# Recognition of a Carrier Domain by a Nanobody

The target is a carrier domain-containing protein from Gammaproteobacteria. Its binding site is a mostly helical surface where hydrophobic side chains lie among acidic ones, bordered by a loop.

Target sequence: MVNREIVMDYILSCLQDLVKNGVEIKPDSDLVNDLGLESIKVMDLLMMLEDRFDISIPINILLDVKTPAQLMETLLPWLENN

Starting nanobody sequence: QVQLQESGGGLVQAGGSLRLSCAASGNIDALRIMGWYRQAPGKEREFVAAIRRGGRTRYADSVKGRFTISRDNAKNTVYLQMNSLKPEDTAVYYCASINLGYWGQGTQVTVSS

In silico complex, binder last:
Amino acid sequence: MVNREIVMDYILSCLQDLVKNGVEIKPDSDLVNDLGLESIKVMDLLMMLEDRFDISIPINILLDVKTPAQLMETLLPWLENN
Amino acid sequence: QVQLQESGGGLVQAGGSLRLSCAASGNIDALRIMGWYRQAPGKEREFVAAIRRGGRTRYADSVKGRFTISRDNAKNTVYLQMNSLKPEDTAVYYCASINLGYWGQGTQVTVSS
Repeated sequence: MVNREIVMDYILSCLQDLVKNGVEIKPDSDLVNDLGLESIKVMDLLMMLEDRFDISIPINILLDVKTPAQLMETLLPWLENN
Repeated sequence: QVQLQESGGGLVQAGGSLRLSCAASGNIDALRIMGWYRQAPGKEREFVAAIRRGGRTRYADSVKGRFTISRDNAKNTVYLQMNSLKPEDTAVYYCASINLGYWGQGTQVTVSS
């Protein structure tokens, strides 16, 4: 069963592995400005999500995503339809 | 505790082909997502291709149709077949375990015109 809590927890867990030590990660943290994610690490995050949930995510839906909460909201329709 | 060793790089003429290999050793049961990245002089490292354990693949737009990633789970080896090579493909190519964050040391690919 996939719900919002499971998706958010996984996103935050992935970010712990991708972000420099000592940076606080919150659902409203800006992925680039607050967390310092480079585009290469955003691709890594995408692929980790595709693997965890066994889906294909178009890269273009991430262009407007700035926070983990926005990522979760954007991802949920893909999870429900796939 | 995972080691990644790239091989197969070299010098090739434009339009030619190369096949890169990435052999994994150590605690390999945790390897789920393997991929290739590249970095040209003076540029940022960029994603090239990835393959999941189940075989699903993803490619950067710049290499789609020319590069093919594949995986031999019995040999714990990931391959990158690079066809129709262009001078713009010149870079150091890095093998990576994307879900674990391990990187190889890189192999140089040089495409001459």

Numbering is sequential along each chain rather than by an antibody scheme. All structures and binding effects here are model predictions, and experiments might show otherwise. Each mutant is made from, and compared with, the best design so far, called the template.

## R32P

The takeaway for R32P is that predicted binding deteriorates. In CDR1, R32 forms a salt bridge with target D51. Proline removes the charge and constrains the backbone, and either may explain why the mutant has no reliable pose.

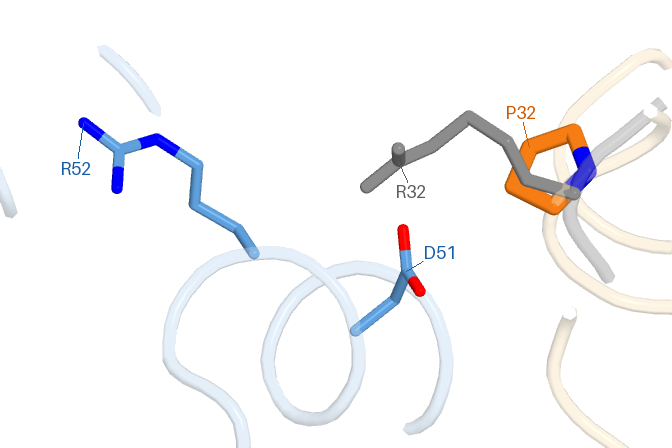
R32P near target D51 and R52, with the old side chain gray, the new one orange and target residues blue. Each close-up shows one of several predicted models, with close polar atoms joined by dashes; the text goes by what most predictions agree on, which may be fewer bonds.

## I98P

The I98P mutant is predicted to bind more weakly than the template. I98, in CDR3, rests against target D44 and M47. Proline has less reach and no backbone NH, which may disturb this packing; the mutant's placement is uncertain.

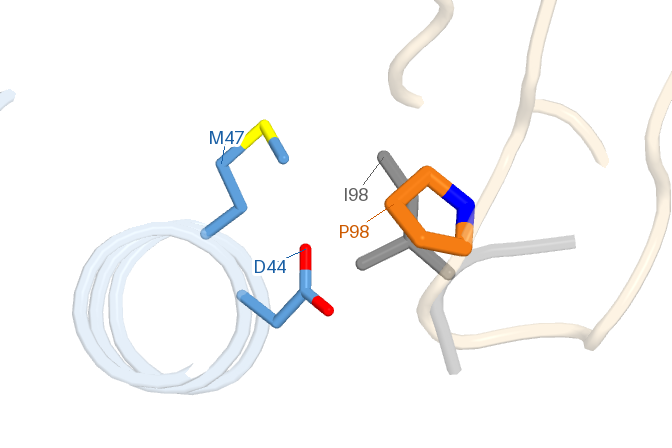
I98P beside target D44 and M47.

## R52F

With R52F, modelled recognition of the target is better. In CDR2, the arginine lies against target E50 and D51, hydrogen-bonds to the E50 backbone and pairs with D54. Phenylalanine gives up the polar bonds but retains the packing and extends it to M47.

Binder R56 takes over the bond to the E50 backbone while losing one to target S56, and binder R32 now packs against D51. Covering the methionine apparently outweighs the lost salt bridge. R52F enters the template.

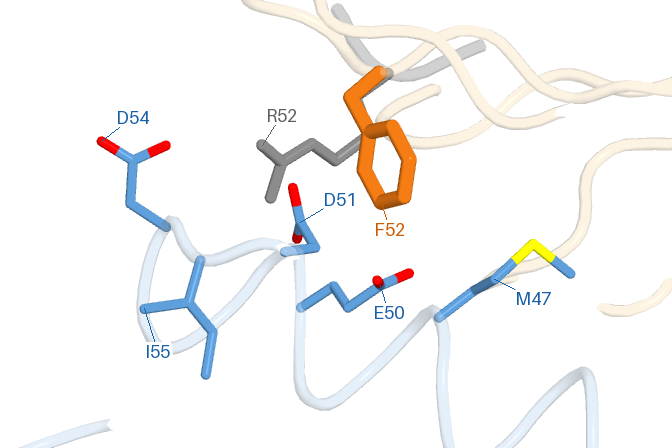
R52F with target M47, E50, D51, D54 and I55.

## L100T

L100T is computed to be affinity-neutral. Neither leucine nor threonine at this CDR3 position touches the target consistently, and the template keeps leucine.

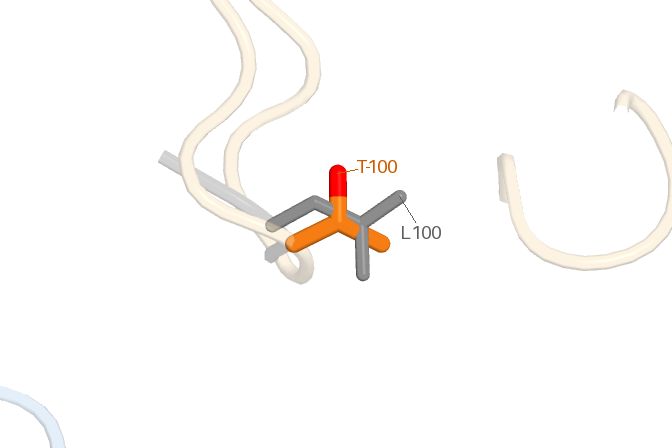
L100T, with no target residue close enough to be drawn.

## F52A

For F52A, predicted binding deteriorates sharply. Alanine removes the ring that covers target M47, E50 and D51, and no dependable pose emerges. A methyl group is probably too small for this surface.

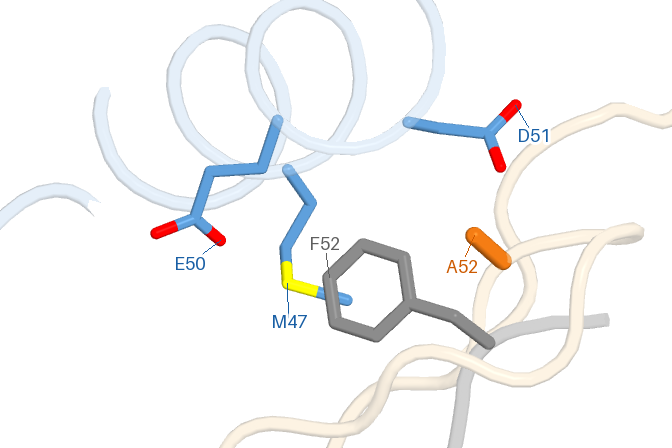
F52A facing target M47, E50 and D51.

## A50P and I98P

The mutant combining A50P and I98P is expected to bind far more weakly than the template. A50, in CDR2, only grazes target M47, while I98 contacts D44 and M47. Two prolines could distort the backbone around this patch, and the pose is unresolved. I98P is already unfavorable alone, so the share due to A50P is unknown.

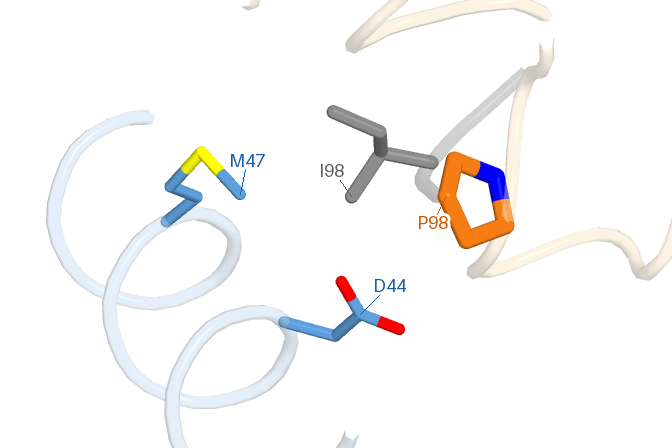
I98P near target D44 and M47, with the mutant laid onto the template's pose.

## F52S

With F52S, modelled recognition is much poorer. Serine offers a hydroxyl but, like alanine, seems too short to replace the ring's packing on target M47, E50 and D51. The complex cannot be placed reliably.

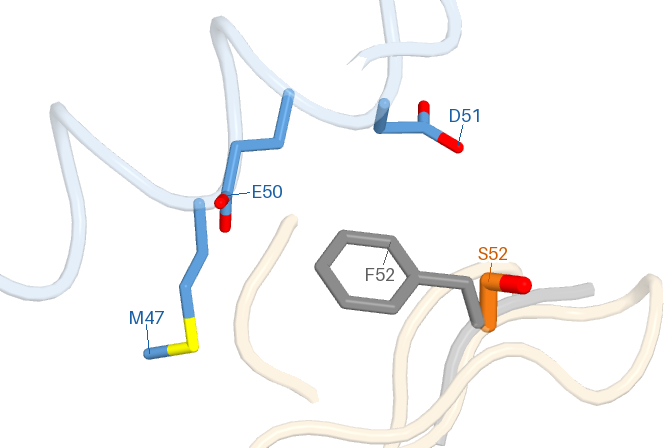
F52S near target M47, E50 and D51, superposed on the template's pose.

## A50M

A50M is computed to be strongly affinity-reducing. The light contact between alanine and target M47 might suggest room to fill, yet methionine yields no trustworthy pose. The longer side chain may crowd M47 or its own binder neighbors.

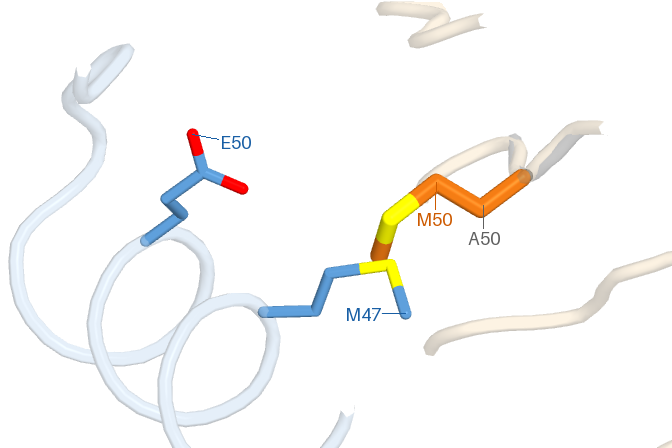
A50M near target M47 and E50, overlaid on the template's pose.

## R56Q

The result for R56Q is that predicted binding deteriorates. This CDR2 arginine forms a salt bridge with target D54 and hydrogen-bonds to the backbone of E50 and I55. Glutamine can donate hydrogen bonds, but it is shorter and neutral, and the pose becomes uncertain. Charge and reach probably both matter.

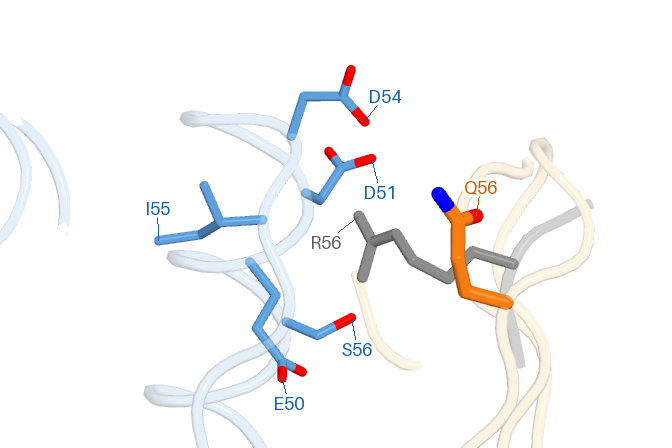
R56Q among target E50, D51, D54, I55 and S56.

## I33R

The I33R mutant is predicted to bind far more weakly than the template. I33, in CDR1, packs against target M47, M48 and D51. Arginine could in principle pair with the aspartate, but no convincing pose results. A long, charged side chain likely fits poorly against the two methionines.

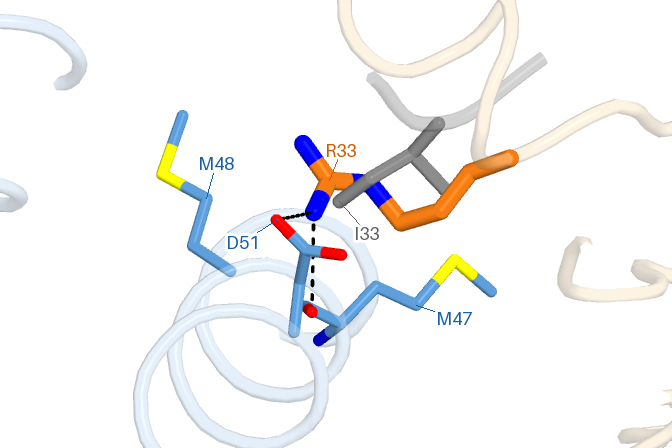
I33R beside target M47, M48 and D51.

## R58K

With R58K, modelled recognition is better. At this CDR2 position, lysine preserves arginine's salt bridge to target E50 and hydrogen bond to the I57 backbone. Its packing shifts from M43 and M47 to M47, E50 and I59.

In the binder framework, F47 gains contact with target I59, and W103 with target I40. The slimmer cation may let the surfaces settle closer together. R58K is carried forward.

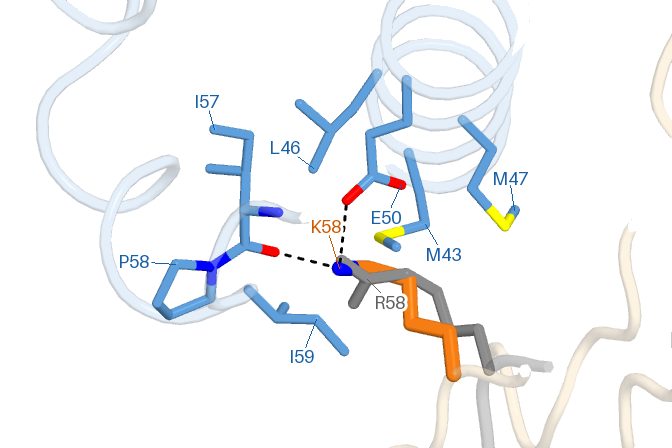
R58K with target M43, M47, E50, I57 and I59.

## F52L

For F52L, predicted binding deteriorates sharply. Leucine is hydrophobic, yet no reliable pose shows it replacing the ring on target M47, E50 and D51. Phenylalanine and the original arginine both end in a flat group, so shape and reach appear to matter beyond hydrophobicity.

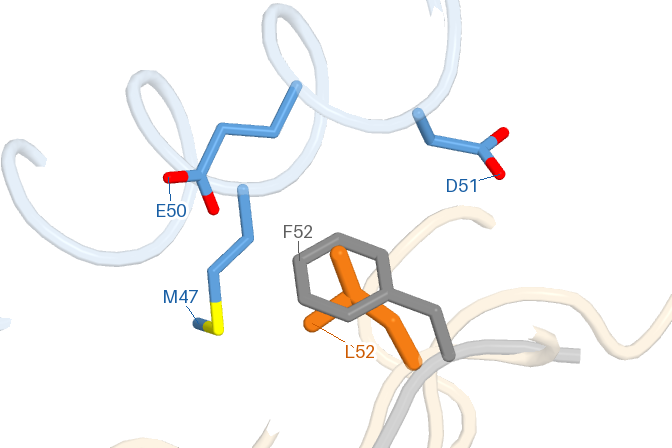
F52L facing target M47, E50 and D51.

## N99P and L100T

The mutant combining N99P and L100T is expected to bind more strongly than the template. In CDR3, N99 merely brushes target M48, whereas proline packs against both D44 and M48 and may stiffen the loop. Position 100 still makes no consistent contact, and binder Y37 loses its hydrogen bond to D44.

The new packing points toward proline, but N99P is never tested alone, so the gain belongs to the pair. Both substitutions join the template.

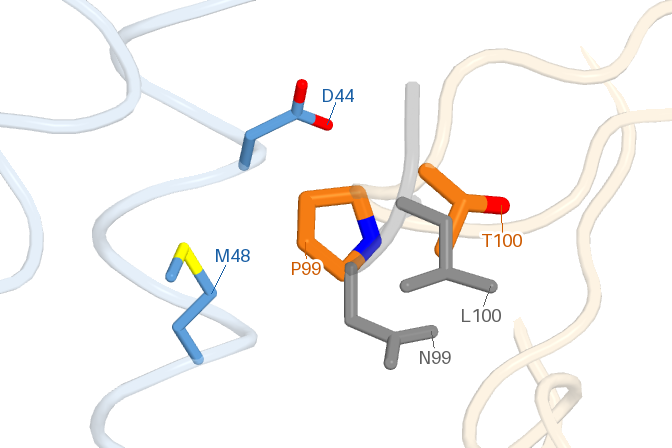
N99P and L100T near target D44 and M48.

## G101W

With G101W, modelled recognition is better. Glycine at this CDR3 position makes no lasting contact, while tryptophan reaches target D17, plausibly widening the interface. Binder I98 loses its contact with D44.

G101W is retained. In the resulting template, binder T100 also lies against target I40 and D44 and hydrogen-bonds to D44.

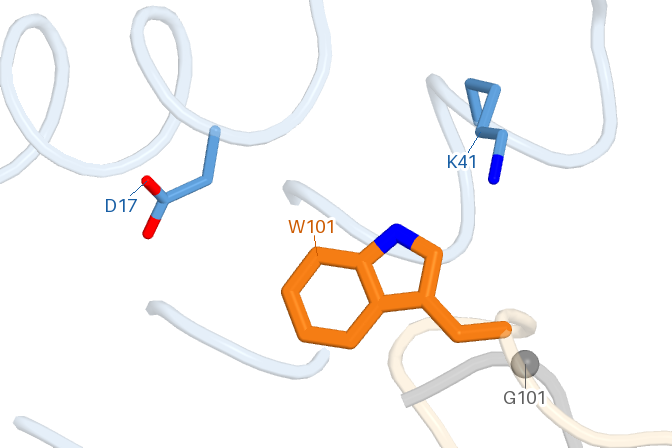
G101W near target D17 and K41.

## P99N and W101G

Together, P99N and W101G are computed to be strongly affinity-reducing. Asparagine only skims target M48, where proline packs on D44 and M48, and glycine gives up the contact with D17. Binder T100 loses its packing on I40, and binder R56 its salt bridge with D54.

Binder Y37 and I98 regain contact with D44, and I33 with M48, apparently without compensating. The loss cannot be divided between the two reversions.

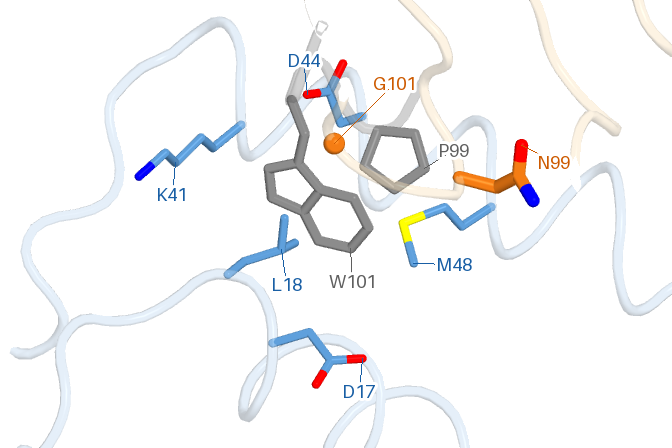
P99N and W101G with target D17, L18, K41, D44 and M48.

## T100L

For T100L, predicted binding deteriorates sharply. Threonine hydrogen-bonds to target D44 through both its side chain and its backbone. Leucine still packs on I40 and D44 but makes neither bond. Binder Y37 and I98 recover their D44 contacts, while P99 loses D44, W103 loses I40, and R56 no longer packs on D54.

The exchange that is neutral in an earlier template thus matters greatly here. Threonine seems to become valuable once P99 and W101 hold the loop against D44.

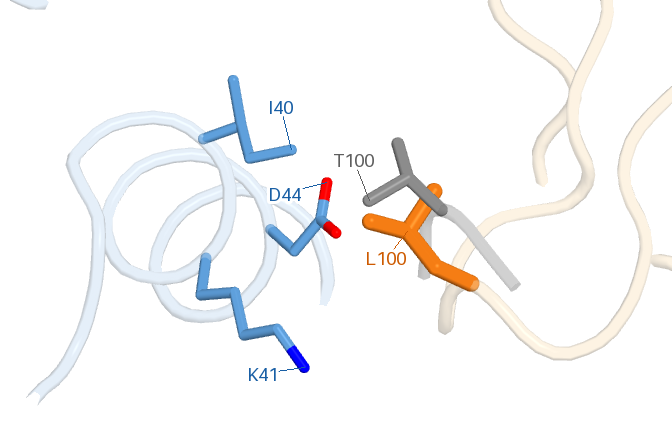
T100L beside target I40, K41 and D44.

## What the target wants from a binder

The best design carries R52F, R58K, N99P, L100T and G101W. It is predicted to bind far better than the starting nanobody, with a confidently modelled interface.

Final sequence: QVQLQESGGGLVQAGGSLRLSCAASGNIDALRIMGWYRQAPGKEREFVAAIFRGGRTKYADSVKGRFTISRDNAKNTVYLQMNSLKPEDTAVYYCASIPTWYWGQGTQVTVSS

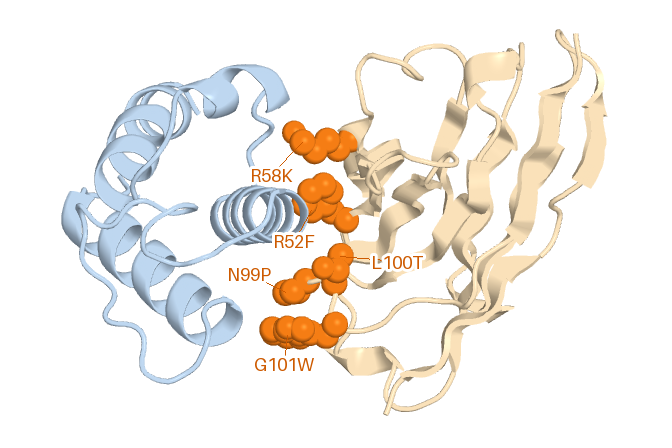
The final complex, with the target pale blue, the binder pale orange and side chains that differ from the start as orange spheres.

The predictions favor nonpolar cover around target M47, supplied by binder I33, F47, I98 and an aromatic ring at position 52, with a small alanine at 50. Along the acidic rim they favor cations: binder R32 for target D51, R56 for D54, and lysine over arginine at 58 for E50.

In CDR3 they favor P99, T100 and W101 together, providing packing on target M48, hydrogen bonds to D44 and contact with D17. Framework residues Y37, R45 and W103 pack on target I40, though their importance is untested.

The predictions disfavor alanine, serine or leucine at binder position 52, methionine at 50, arginine at 33, glutamine at 56, and leucine at 100 once its neighbors are in place. Proline depends on position: it belongs to the favored loop at 99 but is best avoided at 32 and 98.